The target is a bacterial surface antigen (D15) domain-containing protein from Alphaproteobacteria.

Target sequence: MDPVNGTRLNLALTPYAGKGDESLLFAISTATGSAYYAVDSEQRFVPAGRVKIGTIVGEETESVPANKRFYAGGGGSIRGFEFQSVGPLDTENDPLGGRSILELSGEVRIRVTERIGVVPFVDGGTVSDSSYPDFDEPIRWAAGLGGRYFSDFGPLRLDIAVPLNKRDIDDRFQFYISLGQAF

Starting binder sequence: DDRNYEIFFDYEETYVIGDITITIKIKIRRRKSDGALEIIITIIIVRGNFEFNLRIPFIFEELPHN

Folding the sequences together gives this model.
Amino acid sequence: MDPVNGTRLNLALTPYAGKGDESLLFAISTATGSAYYAVDSEQRFVPAGRVKIGTIVGEETESVPANKRFYAGGGGSIRGFEFQSVGPLDTENDPLGGRSILELSGEVRIRVTERIGVVPFVDGGTVSDSSYPDFDEPIRWAAGLGGRYFSDFGPLRLDIAVPLNKRDIDDRFQFYISLGQAF
Amino acid sequence: DDRNYEIFFDYEETYVIGDITITIKIKIRRRKSDGALEIIITIIIVRGNFEFNLRIPFIFEELPHN
């Protein structure tokens, strides 16, 4: 794939049928679009964006198995919030999940040297009990800065992010380390 | 030949039409742990710097009693 230009659309549609004493019938749909485009001739500045939407139809949230519901928060989702913490929570602040999700991400990949990159970013998202984002759960936004180091053993990714509209239960920042595979 | 699945059908073909590449995958498998049946259709279309991926896993399984 050409790292300076790309557009990707991923669509997943998962019909689910469970048979037993009580039948269970629902469908999970997600659409994720992403794009990146170098804005300079030296390809040192590459803005990128990602949008994910998802819905579950056919059952109420409590009938959808918890491991099939949508959750947001954490690395790969909304950097700056704890894993799965964005969206409805129970009275113990454990995630309930939802039947709809919206995630947004924007970043600029900046090449500083041949081995070092810096990536400012903003992430946002929400998970709702309804099959559509109804914004009873407000969008949670976070902003951050990432470092990228391409070592001889593969790429290293280091991200730090802060929530912009934190709840009282949220930490003030989150830190993420990701390691690529090297051959 | 996934270790968690019995594979009944595994089809993959790639078609090239001008500058468009189309890959179609169809897999039918049963999860060994609980017997869940999965029919997974994947269609990947690539033209230049654009990629579209469609995945449809139909899942049918038995639910626990009570």

All structures and outcomes here are computed predictions, plausible but not checked by measurement.

## Trial 1: F50M

The binder's Phe50, on its fourth strand, packs against the target's Thr7. Is F50M predicted to be harmful or helpful?

Harmful, apparently. Methionine hardly reaches Thr7, and a flexible chain probably covers this spot less well than a broad ring. The starting design remains the template, the best so far and the base for further swaps.

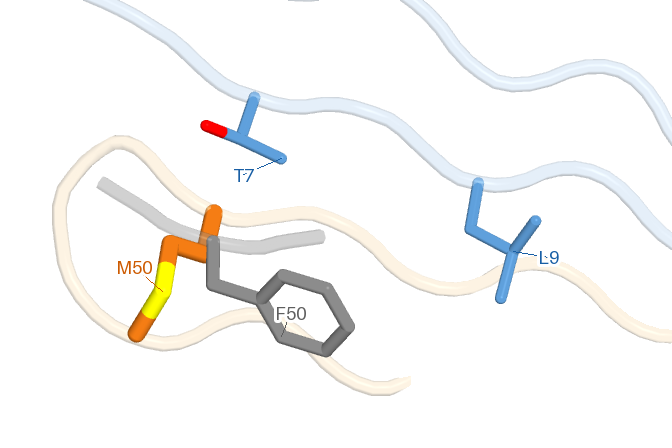
F50M near the target's Thr7 and Leu9, with the old side chain gray, the new one orange and target residues blue. The close-ups each come from a single predicted structure, whose polar contacts are dashed; some don't hold up in repeat predictions, and the text doesn't count them.

## Trial 2: F52H+L63I

The binder's Phe52 rests on the target's Leu9 and Leu11. Its loop residue Leu63 touches the target's Gly18, Lys19 and Leu24. True or false: F52H+L63I and the template are predicted to bind about equally?

False; the variant is predicted to bind far worse. The pose shifts, His52 trades the leucines for a hydrogen bond to the target's Thr7, and Ile63 bonds to the target's Ala17 backbone instead of Lys19's. A polar ring may suit the greasy leucines poorly, but neither swap is tested alone.

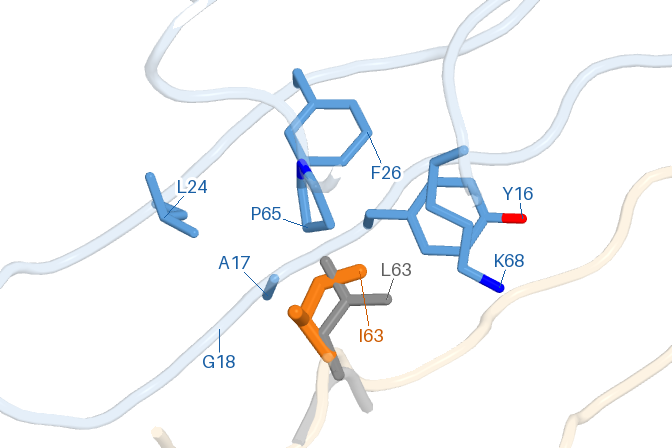
L63I near the target's Tyr16, Ala17, Gly18, Leu24 and Phe26, with the old binder overlaid on the new pose.

## Trial 3: N53E+H65N

The binder's Asn53 pairs with the backbone of the target's Leu9 and Leu11 and touches Asn10. Its His65 hydrogen-bonds to the target's Asp21. Does N53E+H65N lose or gain predicted affinity?

Neither. The Asn10 contact and the bond to Asp21 go, but the backbone pairing survives, which suggests that it matters more.

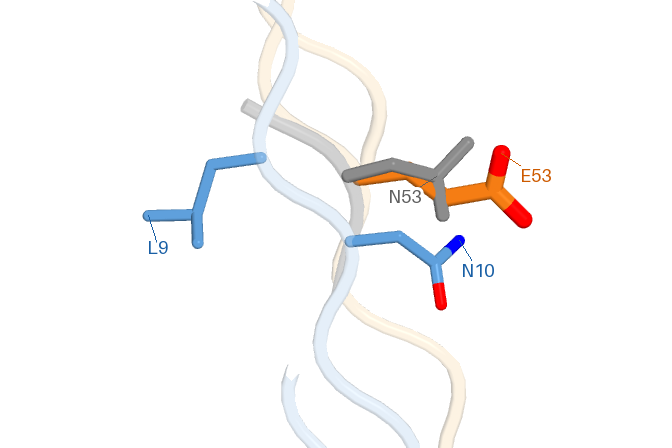
N53E beside the target's Leu9 and Asn10.

## Trial 4: E51D

The binder's Glu51 forms a salt bridge with the target's Arg8 and backbone hydrogen bonds with Thr7 and Leu9. What would you expect E51D to do to binding strength?

Probably nothing. The shorter aspartate carries the same charge and keeps all these contacts.

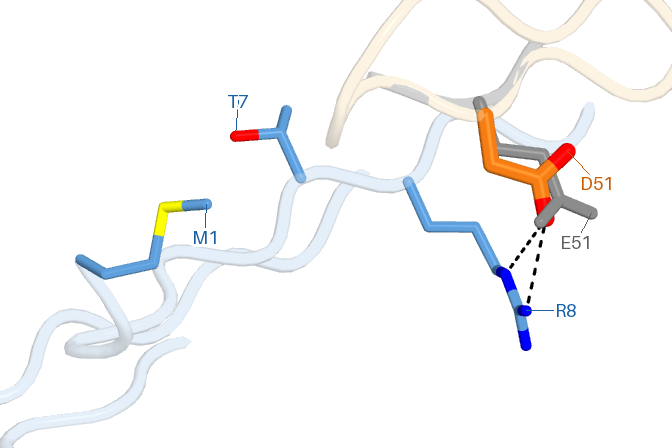
E51D near the target's Met1, Thr7 and Arg8.

## Trial 5: F52L+F60G

The binder's Phe52 covers the target's Leu9 and Leu11, while its Phe60 lies on the target's Ala17 and Lys19. What is the net effect of F52L+F60G?

A large predicted loss. Leu52 still meets both leucines, but Gly60 only grazes Ala17. Glycine removes packing surface and tends to loosen strands, making it a plausible cause, though the smaller residue at 52 may contribute.

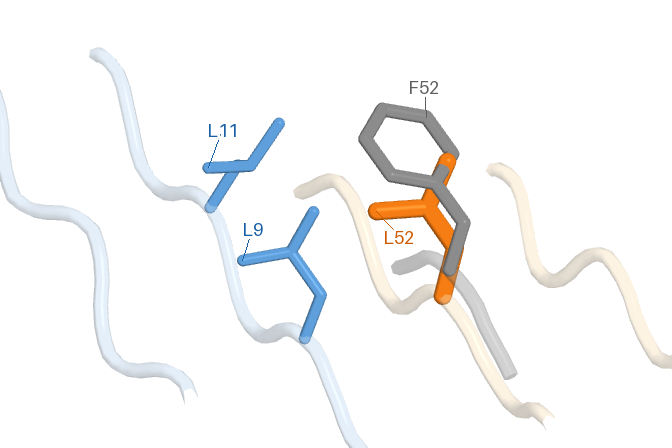
F52L against the target's Leu9 and Leu11.

## Trial 6: E61F+L63H

The binder's Glu61 hydrogen-bonds to the target's Tyr16 and pairs with the backbone of Ala17 and Lys19. Its Leu63 nestles against the target's Gly18, Lys19 and Leu24. Is E61F+L63H harmful or helpful in the model?

Harmful, apparently. Phe61 touches Tyr16 without hydrogen-bonding to it, His63 loses leucine's packing, and neither bonds to the Lys19 backbone. This end of the interface seems to loosen, through either swap or both.

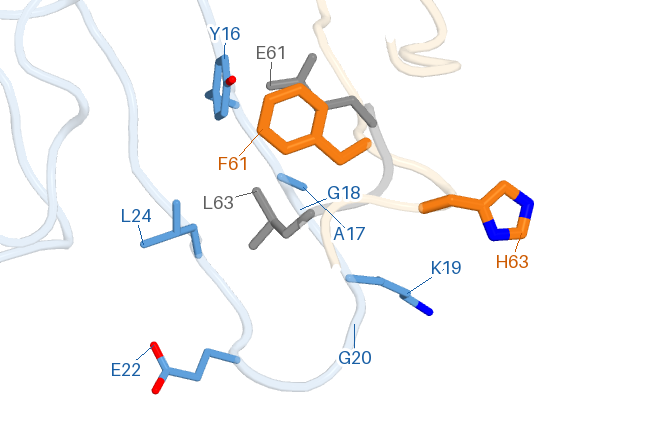
E61F+L63H beside the target's stretch from Tyr16 to Gly20, with Glu22 and Leu24.

## Trial 7: I56V

The binder's Ile56 sits against the target's Leu13. True or false: I56V leaves predicted binding about the same?

True. Valine still reaches Leu13. Both residues are branched, hydrophobic and comfortable in strands, which probably makes them interchangeable here.

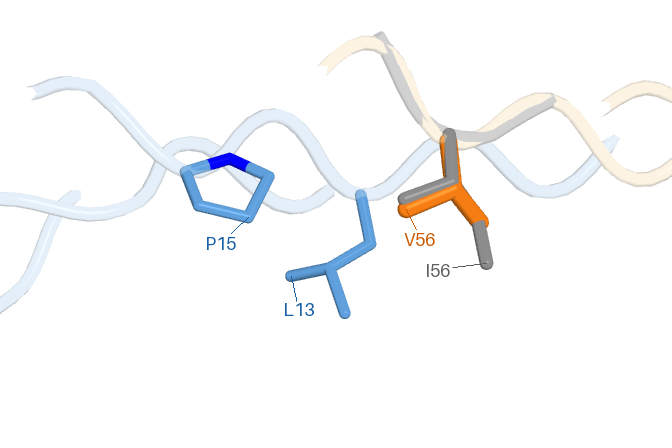
I56V near the target's Leu13 and Pro15.

## Trial 8: R55E+E62Y

The binder's Arg55 makes backbone hydrogen bonds with the target's Leu11 and Leu13, and its Glu62 just brushes the target's Lys19. Can you tell whether R55E+E62Y loses or gains affinity?

It gains predicted affinity and becomes the template. The new residues make the same contacts as the old, so contacts do not explain the gain, and neither swap can take sole credit.

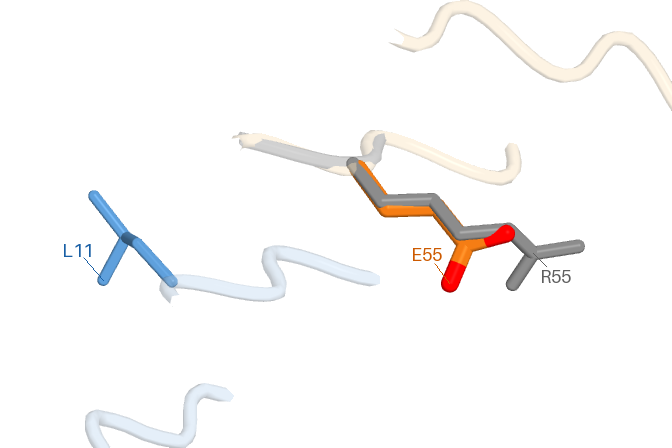
R55E beside the target's Leu11.

## Trial 9: Y62V+L63E

The binder's Tyr62 skims the target's Lys19, while its Leu63 leans on the target's Gly18, Lys19 and Leu24. What should Y62V+L63E do to binding strength, if anything?

Weaken it, the model predicts. Val62 stays marginal, and Glu63 keeps the backbone bond to Lys19 but loses the packing. Giving up leucine's hydrophobic contact is the likelier cause, although the pair leaves this unproven.

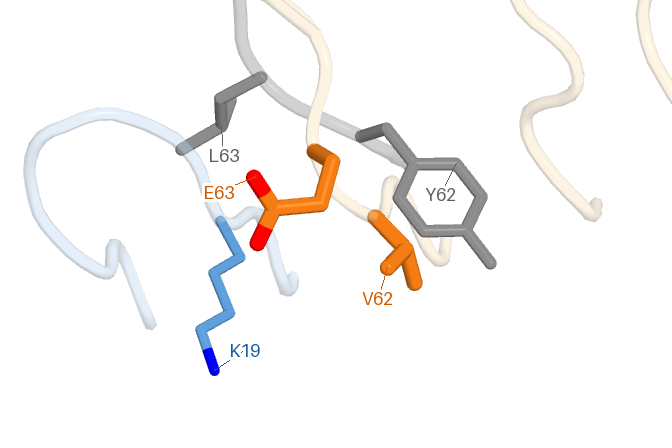
Y62V+L63E near the target's Lys19, with the old binder overlaid on the new pose.

## Trial 10: Y62Q

The binder's Tyr62 has only slight contact with the target's Lys19. What is the net effect of Y62Q?

No net effect is predicted. Glutamine adds a hydrogen bond to the Lys19 backbone without evident benefit, so the earlier gain apparently does not require a ring here. The template keeps Tyr62.

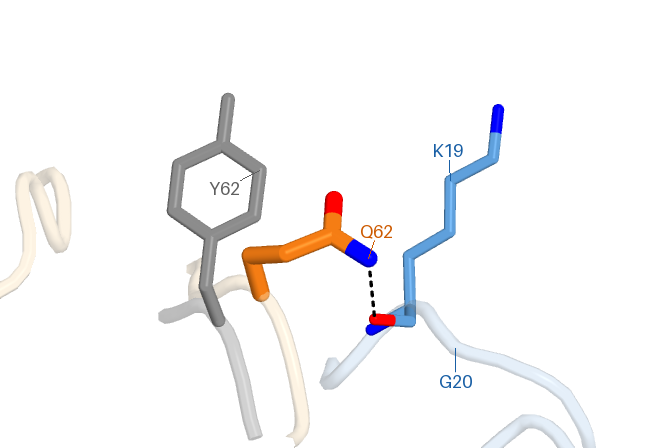
Y62Q beside the target's Lys19 and Gly20.

## Trial 11: E51L

The binder's Glu51 offers its negative charge to the target's Arg8. Is E51L predicted to help or harm?

Neither, apparently. The salt bridge disappears while the backbone bonds to the target's Thr7 and Leu9 hold. Since aspartate and leucine both serve, charge seems optional here.

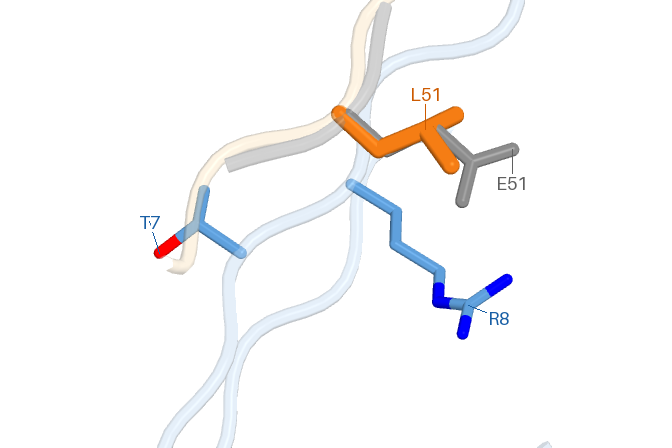
E51L near the target's Thr7 and Arg8.

## Trial 12: P57K

The binder's Pro57, midway along the fourth strand, touches the target's Thr14. True or false: P57K and the template are expected to bind about equally?

False; the variant is predicted to bind better and becomes the template. Lys57 gives up the Thr14 contact but makes a backbone hydrogen bond with the target's Leu13. Proline lacks the backbone NH needed to donate such a bond, so replacing it probably closes a gap in the strand pairing. Lysine's charge may be incidental.

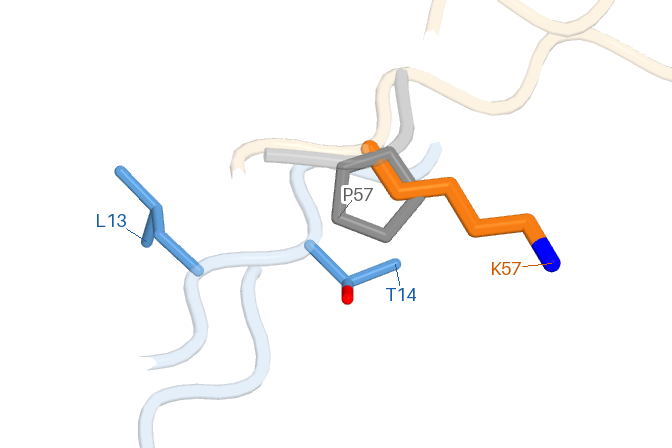
P57K beside the target's Leu13 and Thr14.

## Trial 13: N49H

The binder's Asn49, in the loop before the strand, touches the target's Asn5 and bonds to the Thr7 backbone. Would N49H lose or gain predicted affinity?

Neither. Histidine keeps those contacts and adds a hydrogen bond to the Asn5 backbone. At the edge of the interface, such a bond may be worth little more than one to water.

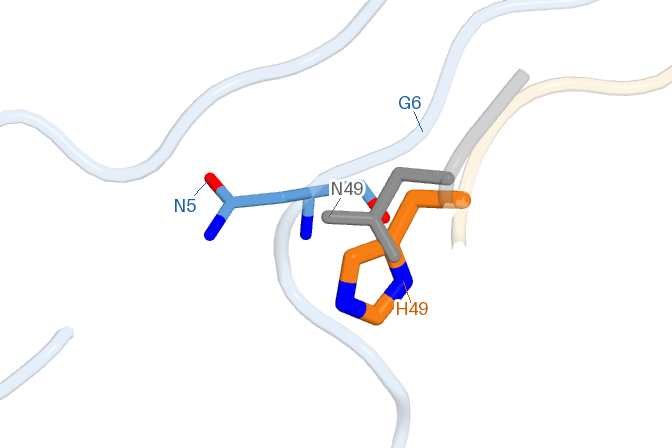
N49H near the target's Asn5 and Gly6.

## Trial 14: I59V

The binder's Ile59 lies against the target's Thr14 and Tyr16 and pairs with the backbone of Pro15 and Ala17. What do you expect I59V to do to binding?

Probably nothing. Valine loses Thr14 but keeps Tyr16 and the backbone pairing, which appear to be enough.

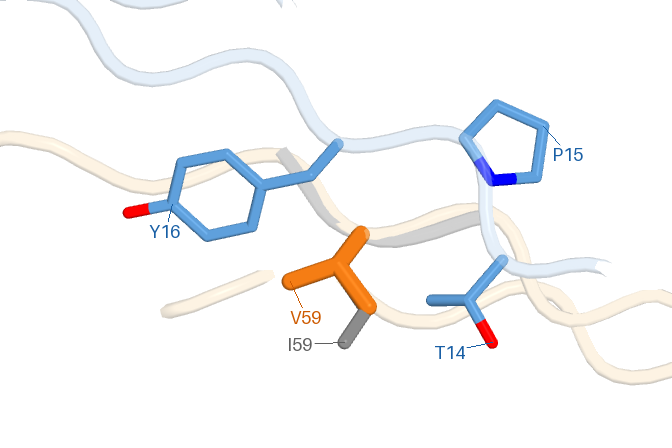
I59V beside the target's Thr14, Pro15 and Tyr16.

## Trial 15: N53E

The binder's Asn53 rests on the target's Asn10. What is the net effect of N53E on its own?

None is predicted. As in trial 3, the Asn10 contact goes while the backbone bonds to the target's Leu9 and Leu11 remain, so that side-chain contact looks dispensable.

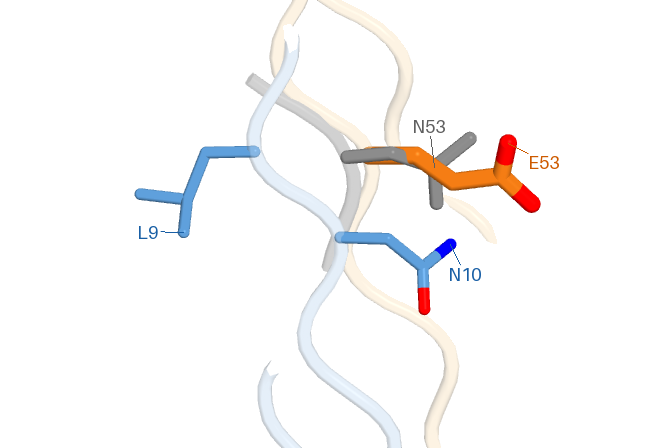
N53E next to the target's Leu9 and Asn10.

## Trial 16: E55Y

The binder's Glu55 meets the target's Leu11 and Leu13 through backbone hydrogen bonds. Is E55Y harmful or helpful in the model?

Neither, apparently. Tyrosine preserves those bonds and adds packing against the target's Ala12. The gain in trial 8 therefore seems not to require a negative charge at 55.

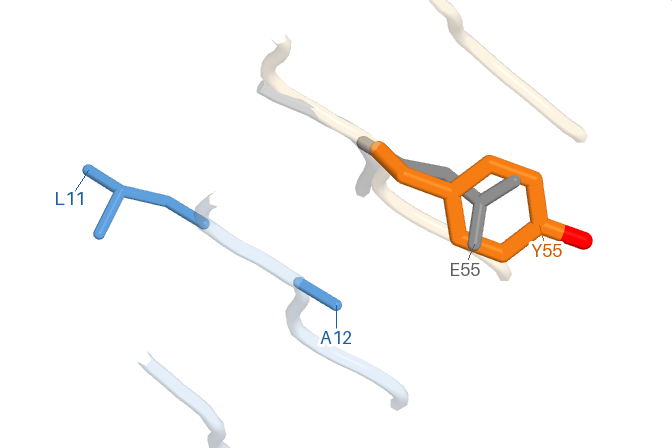
E55Y near the target's Leu11 and Ala12.

## Trial 17: E55P+E61M

The binder's Glu55 pairs with the backbone of the target's Leu11 and Leu13, and its Glu61 hydrogen-bonds to the target's Tyr16. True or false: E55P+E61M leaves predicted binding about the same?

False; it is predicted to bind far worse. Pro55 touches the target's Ala12 but loses the backbone bond to Leu11, while Met61 packs against Tyr16 without hydrogen-bonding to it. Proline probably interrupts the pairing, as it seemed to at 57, but the swap at 61 may share the cost.

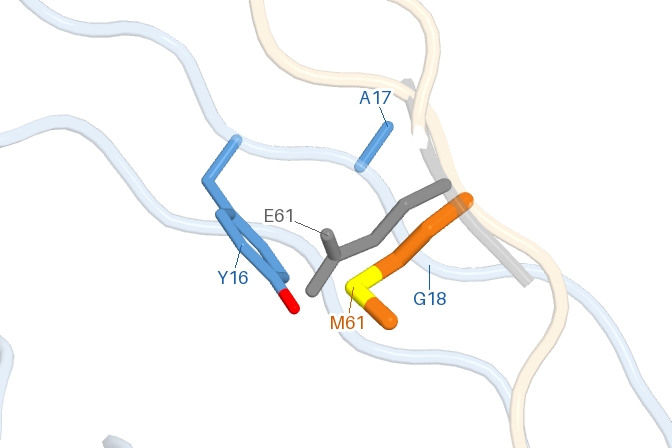
E61M beside the target's Tyr16, Ala17 and Gly18.

## What this target wants

The best design carries R55E+P57K+E62Y. It has a confidently modelled interface and is predicted to bind far better than the start.

Final binder sequence: DDRNYEIFFDYEETYVIGDITITIKIKIRRRKSDGALEIIITIIIVRGNFEFNLEIKFIFEYLPHN

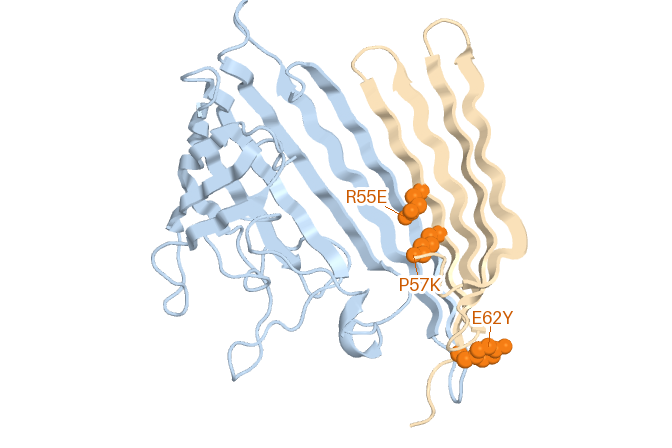
The final complex, with the target pale blue, the binder pale orange and side chains that differ from the start as orange spheres.

Above all, the predictions favor unbroken backbone pairing between binder positions 49 to 63 and the target's strand from Thr7 to Lys19. Avoid proline where the backbone must donate a hydrogen bond, as at 55 and 57.

They also favor a hydrophobic row along that strand. The binder's Phe50 covers the target's Thr7, Phe52 covers Leu9 and Leu11, and Phe60 covers Ala17. Keep these rings, though only Phe50 is tested alone. The binder's Leu54 and Phe58 complete the row but are untested, and either isoleucine or valine serves at 56 and at 59.

At the far end, the predictions favor the binder's Glu61 beside the target's Tyr16 and its Leu63 against the target's Leu24, on the evidence of paired swaps only. Binder positions 49, 51, 53, 55 and 62 accept some variety, although the pair replacing Arg55 and Glu62 improves predicted binding. Extra side-chain contacts at these positions bring no clear predicted gain, so they are a poor trade for backbone pairing or hydrophobic packing.